Interviewer: How does a binder match a surface that mixes exposed hydrophobic side chains with polar and charged ones? That is the problem a CENP-V/GFA domain-containing protein from Pseudomonadota poses for this 94-residue minibinder.

The target: MKDNRPETGAGGCLCGAVRFQAMGRPVVTGHCHCADCRRHNGAPVVTLEIFEADKVRFTEGVRRIYQSSPGVGRGFCGQCGTPPTIESEKGDPQTIEFHISNFDDPDAYVPSLHWYHSRRIAWFDVADDLPRYHGLDSDGEKPSHHGPATGGGVA

The starting binder: GEEEEEEEEEEKKVEKTIIDLLKELGFSDDDVKEIIELTKKVANDPNYTEEMAFEILDKVDELAPGNVDEDSQMQVRIHIHILLKIHQRRKRRQ

Here is the predicted structure of the unmutated complex.
Amino acid sequence: MKDNRPETGAGGCLCGAVRFQAMGRPVVTGHCHCADCRRHNGAPVVTLEIFEADKVRFTEGVRRIYQSSPGVGRGFCGQCGTPPTIESEKGDPQTIEFHISNFDDPDAYVPSLHWYHSRRIAWFDVADDLPRYHGLDSDGEKPSHHGPATGGGVA
Amino acid sequence: GEEEEEEEEEEKKVEKTIIDLLKELGFSDDDVKEIIELTKKVANDPNYTEEMAFEILDKVDELAPGNVDEDSQMQVRIHIHILLKIHQRRKRRQ
């Protein structure tokens, strides 16, 4: 058998009450170093798998939504608190971001870049050569430059 | 053909989404036009690579008004990635 690509990826919350399936390939998979993601998840970085919303089904349970910004909500399990999603009501297509660690096989999804790398915790970094989009500095000032990709993390 | 027309319509819808999101965030009409022009320039580059999307993201950050929330900026970035993917798919079909 030659086709090892996941055609359907499945996952869920810690307790199993909320389950989902995502079909096909994601729009993008990336590491996000922003403060909101770090605080919400209690982690030094999160890895997000982003799908068009019509490629996703919630197959078990009912997640709750915390509206973190206008039109953007963070889905979580009401039983165990696991927050697997960031969901936008805006745009066509609408999108859902999943934390890759909530998939049953997170190794099937390979990140291709970093977002907000300048917002990382100073003692933490990921050992890779993927392109790093730095974003604004800590004062909210626009950077005068963004560094190029650090190496050969080519997709 | 019908597939080519569907993909063209899909790309126009994503472009409209990017325009609408930028305006909602307070970007001026002139700045929105500049971002869209750069996006088309990058998308049409015969040597296109995914890292070239960062050039567009840099422009968005450069032109952004103050107090833009991170979730909304991420939605702009996501839709730029979507638009570029659709456009590259269309280029390969033509």

Designer: It has to cover nonpolar patches without stranding polar groups. Every structure and binding effect here is a computed estimate, presumably reasonable but never measured.

Interviewer: True or false: with the binder mutations D61G/I82K, predicted binding falls.

Designer: True. Lys82 forms a salt bridge with target Glu52 but leaves target Pro93, while Gly61 loses the hydrogen bond to target Tyr133. Either mutation could be responsible. The parent sequence changes only when a variant improves on it.

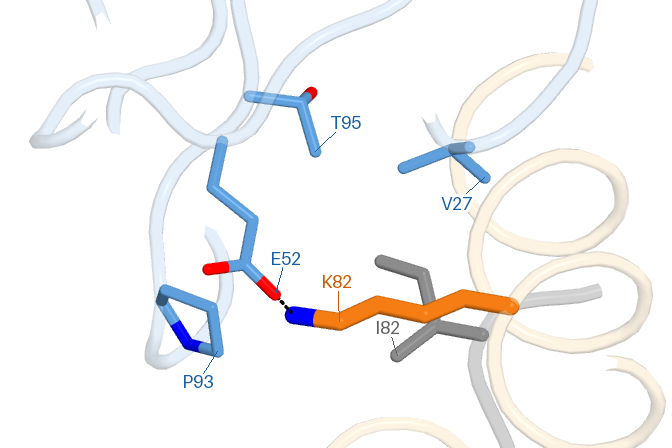
I82K, old side chain gray and new orange, with target Val27, Glu52 and Pro93 in blue. Dashes in these pictures mark polar contacts in a single prediction; the text counts only contacts that most of the models share.

Interviewer: Which way does T17Q/R77H move predicted binding?

Designer: Downward. Gln17 loses threonine's hydrogen bond to the target's Asp92 backbone. His77 still touches target Tyr133 but gives up target Tyr116, perhaps because it lacks arginine's reach.

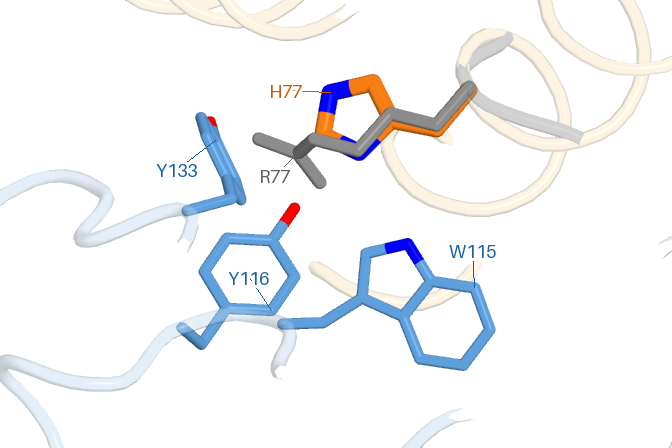
R77H beside target Trp115, Tyr116 and Tyr133.

Interviewer: Does F54W/M74Y improve binding?

Designer: No, the prediction is roughly neutral. Trp54 keeps phenylalanine's contacts with target Leu113, Pro131 and Tyr133, suggesting either ring suits that patch. Tyr74 stays against target Trp115 and adds a hydrogen bond to target Glu97, without net benefit.

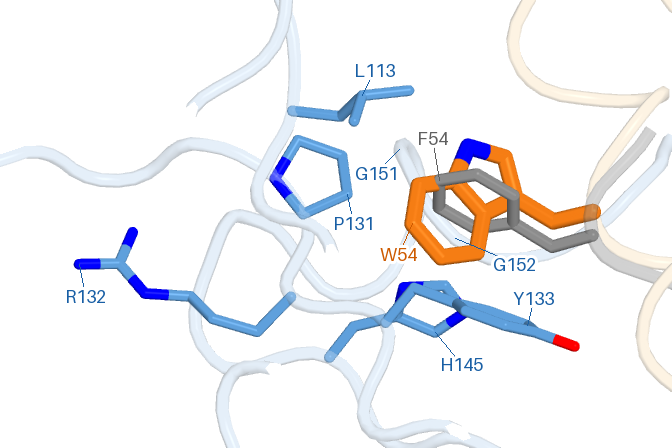
F54W among target Leu113, Pro131 and Tyr133.

Interviewer: Is S72I/I82V going to bind worse?

Designer: No, better, by the prediction. In helix 4, Ile72 rests against target Lys90, where serine had no lasting contact, plausibly using lysine's hydrocarbon stem. The smaller Val82 still covers target Val27 and Pro93. Both mutations enter the parent sequence, their contributions unseparated.

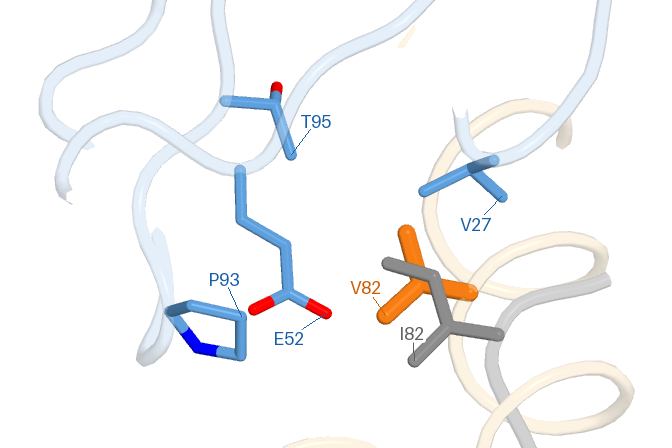
I82V near target Val27 and Pro93.

Interviewer: True or false: E51L/I78E strengthens binding.

Designer: False; predicted binding gets far weaker, and the binder cannot be placed reliably. Previously, Glu51 touched target Pro131, and Ile78 lay against target Ile50, Thr95 and Glu97. Burying a carboxylate near that glutamate could be costly, though E51L may contribute.

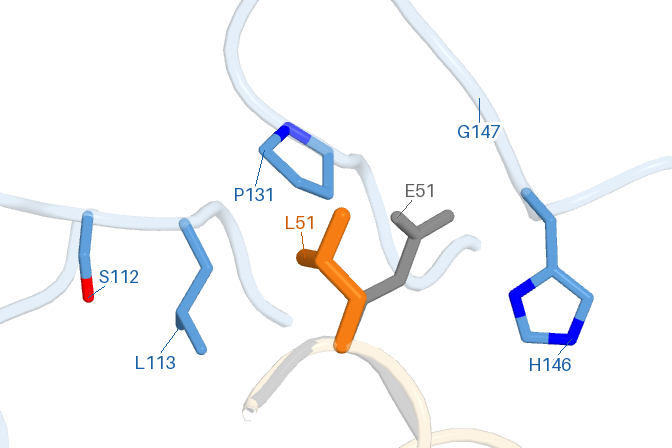
E51L laid onto the earlier pose, near target Leu113 and Pro131.

Interviewer: I only have budget for improvements. Does L21I/E51A/L57K qualify?

Designer: It doesn't; predicted binding goes down. Ile21 and Lys57 keep their respective target partners, Lys90 and Tyr133, while Ala51 loses target Pro131. That loss, or placing a charge where leucine sat, may explain it.

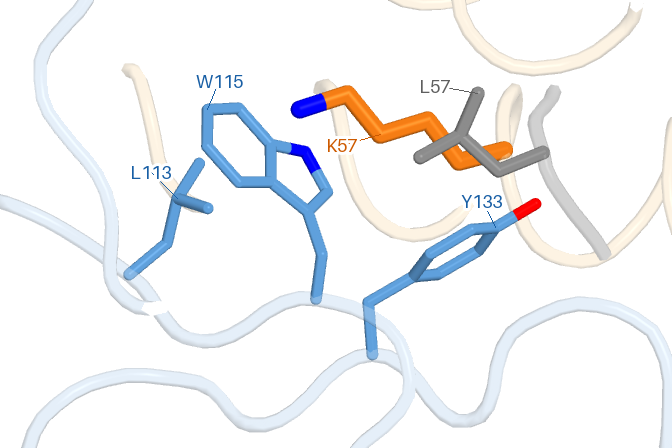
L57K beside target Leu113, Trp115 and Tyr133.

Interviewer: True or false: L57Q/D71P no longer binds as well as the parent sequence.

Designer: True, as modelled. Pro71 gives up aspartate's hydrogen bonds to target Ser68 and Ser69 and its salt bridge with target Arg74, none of which proline's ring can supply. Gln57 loses a backbone hydrogen bond to target Tyr133, and the binder shifts.

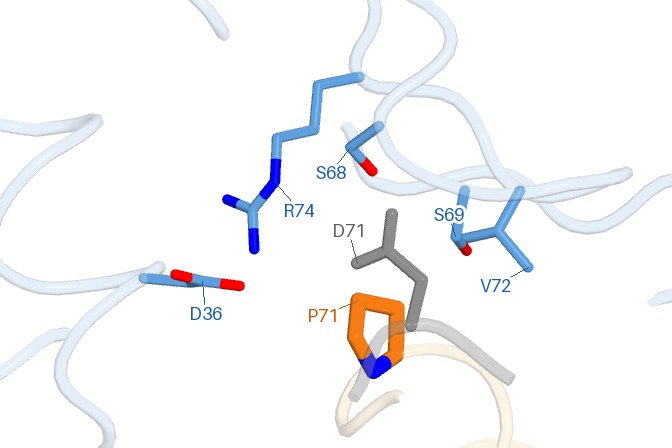
D71P with target Ser68, Ser69, Val72 and Arg74.

Interviewer: What direction does binding take with E10K/R77Y/K85Q?

Designer: Upward, in the prediction. In helix 1, Lys10 turns a like-charge encounter with target Glu52 into a salt bridge. Tyr77 loses arginine's hold on target Tyr116, and Gln85 keeps just the hydrogen bond to the target's Val27 backbone. Charge reversal is a plausible cause, but it isn't isolated. All three carry forward.

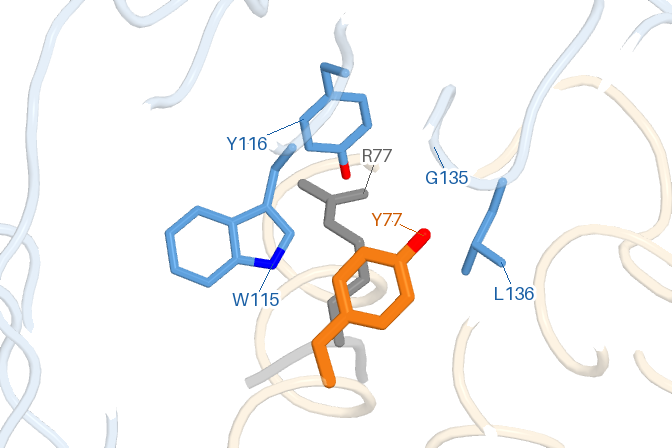
R77Y near target Trp115 and Tyr116.

Interviewer: Does E62D/E70W/Y77F improve binding?

Designer: No, computed binding is about level. Trp70 trades a salt bridge with target Arg119 for packing that includes target Cys34 and Tyr116. Phe77 also meets that tyrosine, while Asp62 loses a glancing contact with target Lys142. Gains and losses may cancel.

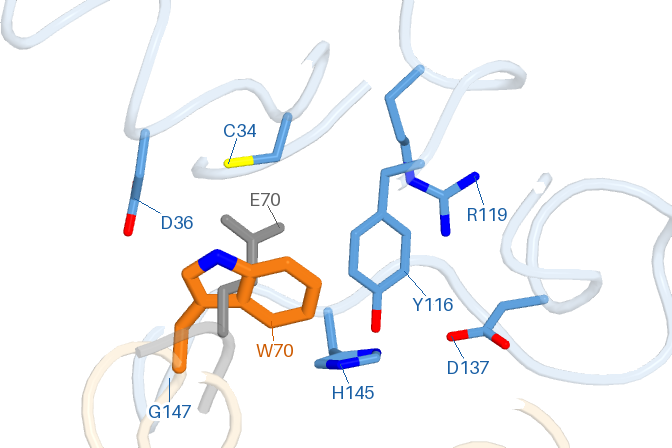
E70W among target Cys34, Asp36, Tyr116 and Arg119.

Interviewer: Will F54W/E70M bind worse?

Designer: No, it is expected to bind about equally. Trp54 stays on target Pro131 and Tyr133 but leaves Leu113. Met70 gives up the salt bridge to target Arg119, perhaps compensating by escaping target Asp36's negative charge and settling against target Cys34 and Tyr116.

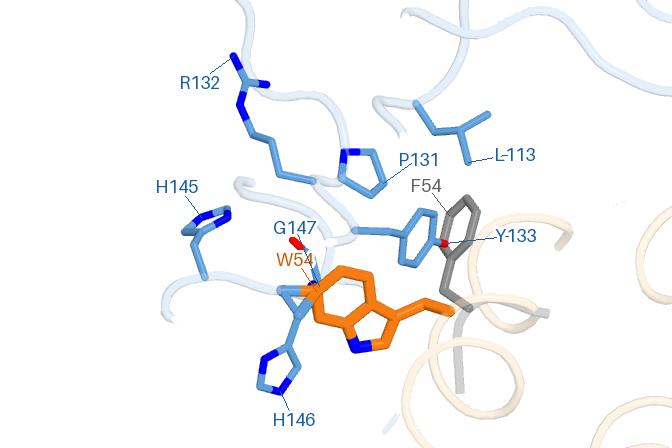
F54W with target Pro131, Tyr133 and His146.

Interviewer: True or false: A53R/H81M strengthens binding.

Designer: True, predicted binding improves. Binder His81 only grazed the target, whereas Met81 lies against target Val28 and Trp115, a nonpolar surface that should suit its flexible chain. Arg53 brushes target Val28 and Ser112, where alanine made no lasting contact. Methionine looks the likelier contributor, but both join the parent sequence together.

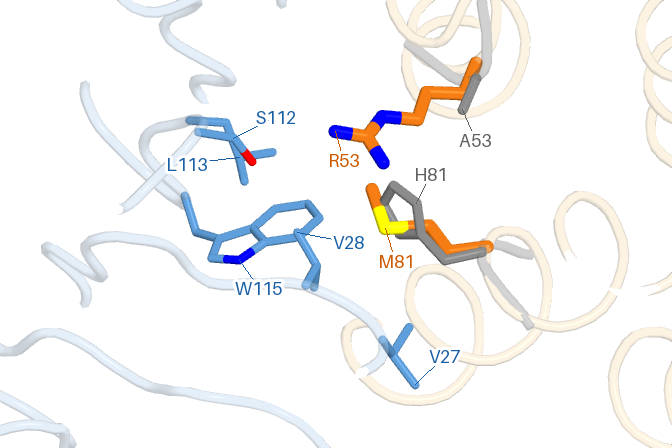
H81M and A53R near target Val28, Ser112 and Trp115.

Interviewer: Does T17F/E24W/E51Y earn a place in my budget?

Designer: It doesn't; predicted binding drops steeply. Phe17 cannot make threonine's hydrogen bond to the target's Asp92 backbone, and Trp24 loses a salt bridge with target Lys90. Tyr51 finds target Gly152, but the binder shifts. The target loop facing helix 1 may prefer polar partners at these positions.

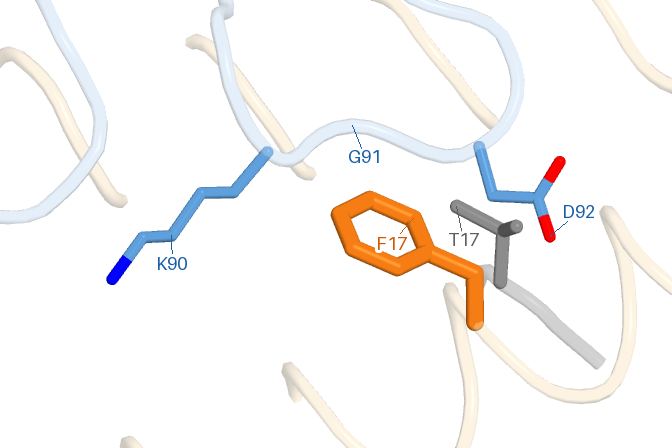
T17F beside target Lys90, Gly91 and Asp92.

Interviewer: True or false: E62M/E70R binds less well than the parent sequence.

Designer: False; it is predicted to bind about as well. Arg70 exchanges the salt bridge with target Arg119 for contact with target Cys34 and Tyr116, close to the target's positive Arg74. Met62 loses a backbone hydrogen bond to target Lys142. Both positions seem tolerant.

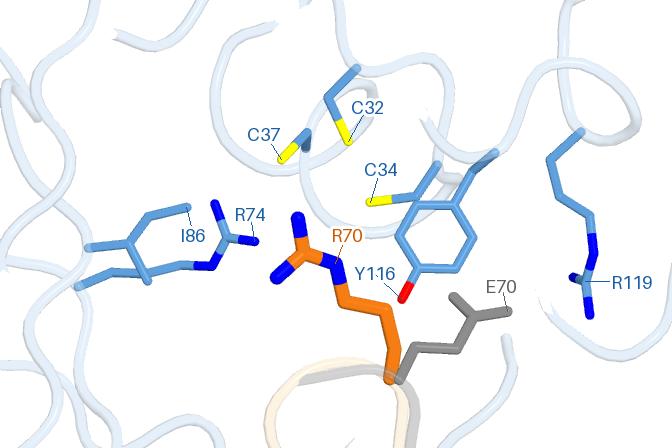
E70R among target Cys34, Arg74, Tyr116 and Arg119.

Interviewer: For D58H/I78V, which way does binding go?

Designer: Downward, as computed. His58 swaps aspartate's hydrogen bond to target His146 for contact with target Tyr133. Val78 still meets target Ile50 and Thr95 but, being a carbon smaller, may fill the space less well.

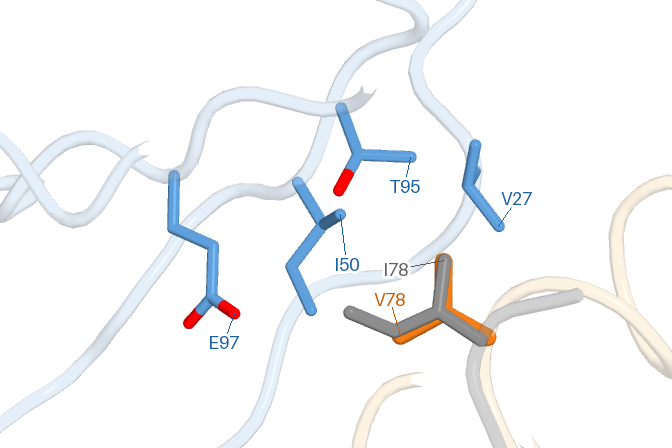
I78V with target Ile50, Thr95 and Glu97.

Interviewer: Does D69Q/V82S improve binding?

Designer: No, it makes predicted binding far worse. Gln69, in a binder loop, loses the hydrogen bond to target Ser69. Ser82 keeps target Val27 but loses Pro93; a small polar side chain probably covers that hydrophobic patch poorly, though either mutation could matter.

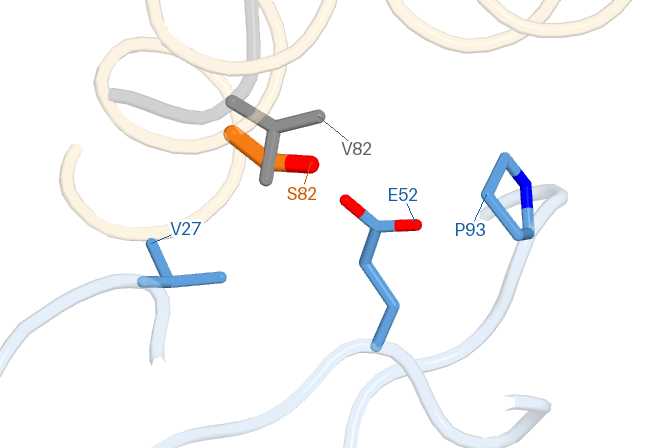
V82S near target Val27 and Pro93.

Interviewer: Is I72F/Q75L going to bind worse?

Designer: Yes, worse in the prediction. Phe72 keeps target Lys90 and spreads onto target Ser69, Pro70 and Val72, but Leu75 cannot make glutamine's hydrogen bonds to target Ser88 and Thr95. The added packing may not repay leaving those groups unpartnered.

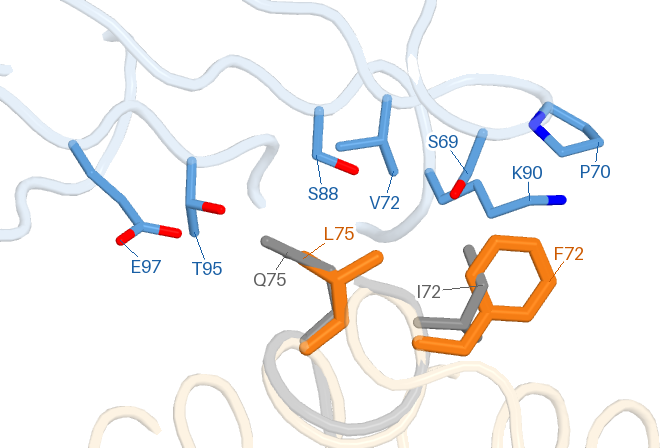
Q75L and I72F with target Val72, Ser88, Lys90 and Thr95.

Interviewer: True or false: L57A/D61G/Q75Y strengthens binding.

Designer: False; modelled binding is much weaker. Ala57 loses target Trp115, Gly61 loses target Tyr133, Leu136 and Lys142, and Tyr75 lacks the hydrogen bonds to target Ser88 and Thr95. The binder moves, and glycine may also loosen helix 3, so the blame cannot be apportioned.

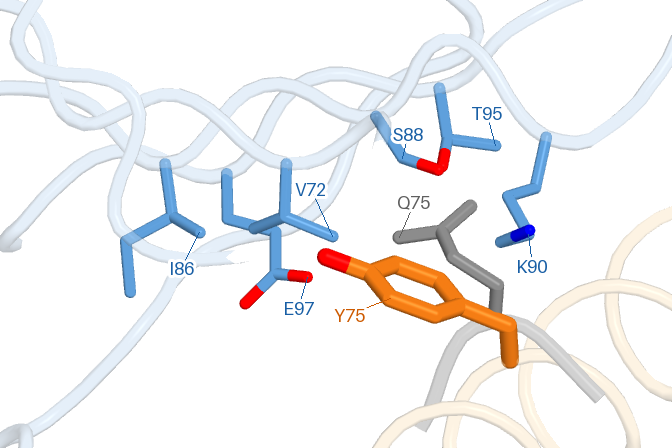
Q75Y beside target Val72, Ser88 and Thr95.

Interviewer: Does F54T/E70M/I78M qualify for my budget?

Designer: It doesn't; expected binding falls sharply. Thr54 hydrogen-bonds to target Tyr133 but abandons target Leu113, Pro131 and His146. Met78 keeps target Ile50 while trading Thr95 for Val28 and Trp115. Met70 again forfeits its position's salt bridge, but it appeared in a neutral variant, which casts suspicion on the other two.

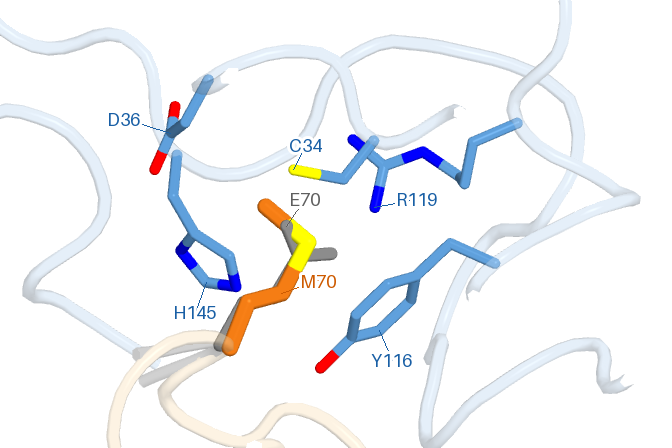
E70M among target Cys34, Tyr116 and Arg119.

Interviewer: Which design comes out best overall?

Designer: The one carrying E10K/A53R/S72I/R77Y/H81M/I82V/K85Q. It is predicted to bind far better than the start, with a confidently modelled interface in which binder Tyr77 now rests against target Trp115 and Tyr133.

Its sequence: GEEEEEEEEKEKKVEKTIIDLLKELGFSDDDVKEIIELTKKVANDPNYTEEMRFEILDKVDELAPGNVDEDIQMQVYIHIMVLLQIHQRRKRRQ

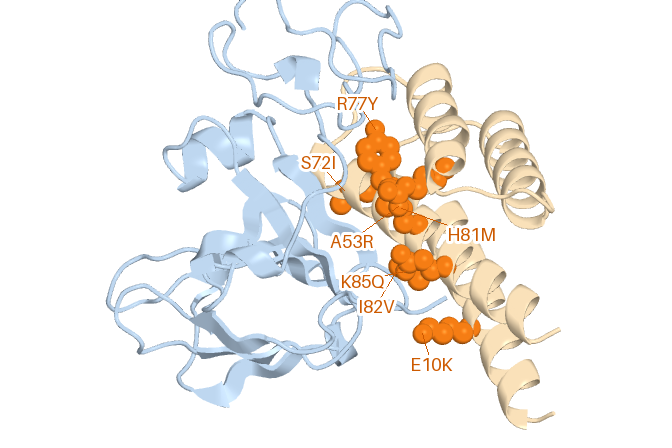
The final complex, target pale blue and binder pale orange, with side chains that differ from the start as orange spheres.

Interviewer: What does this target want from a binder?

Designer: The predictions favor a hydrophobic face on helix 4: Ile78 against target Ile50, Met81 against target Val28 and Trp115, Val82 against target Val27 and Pro93, and Ile72 along target Lys90. They also favor polar partners there, with Gln75 bonding to target Ser88 and Thr95, and Asp71 to target Ser68 and Ser69.

On helix 3, they favor an aromatic ring at 54, leucine at 57, and aspartates at 58 and 61. On helix 1, they favor Lys10 opposite target Glu52, with Thr17 and Glu24 holding the target's Lys90 to Asp92 loop. Binder positions 62 and 70 look permissive.

Because the mutations came in groups, each preference is an inference. The predictions argue against charged or polar residues at binder positions 78 and 82, glycine at 61, and trading the hydrogen bonds at 17, 71 and 75 for packing alone.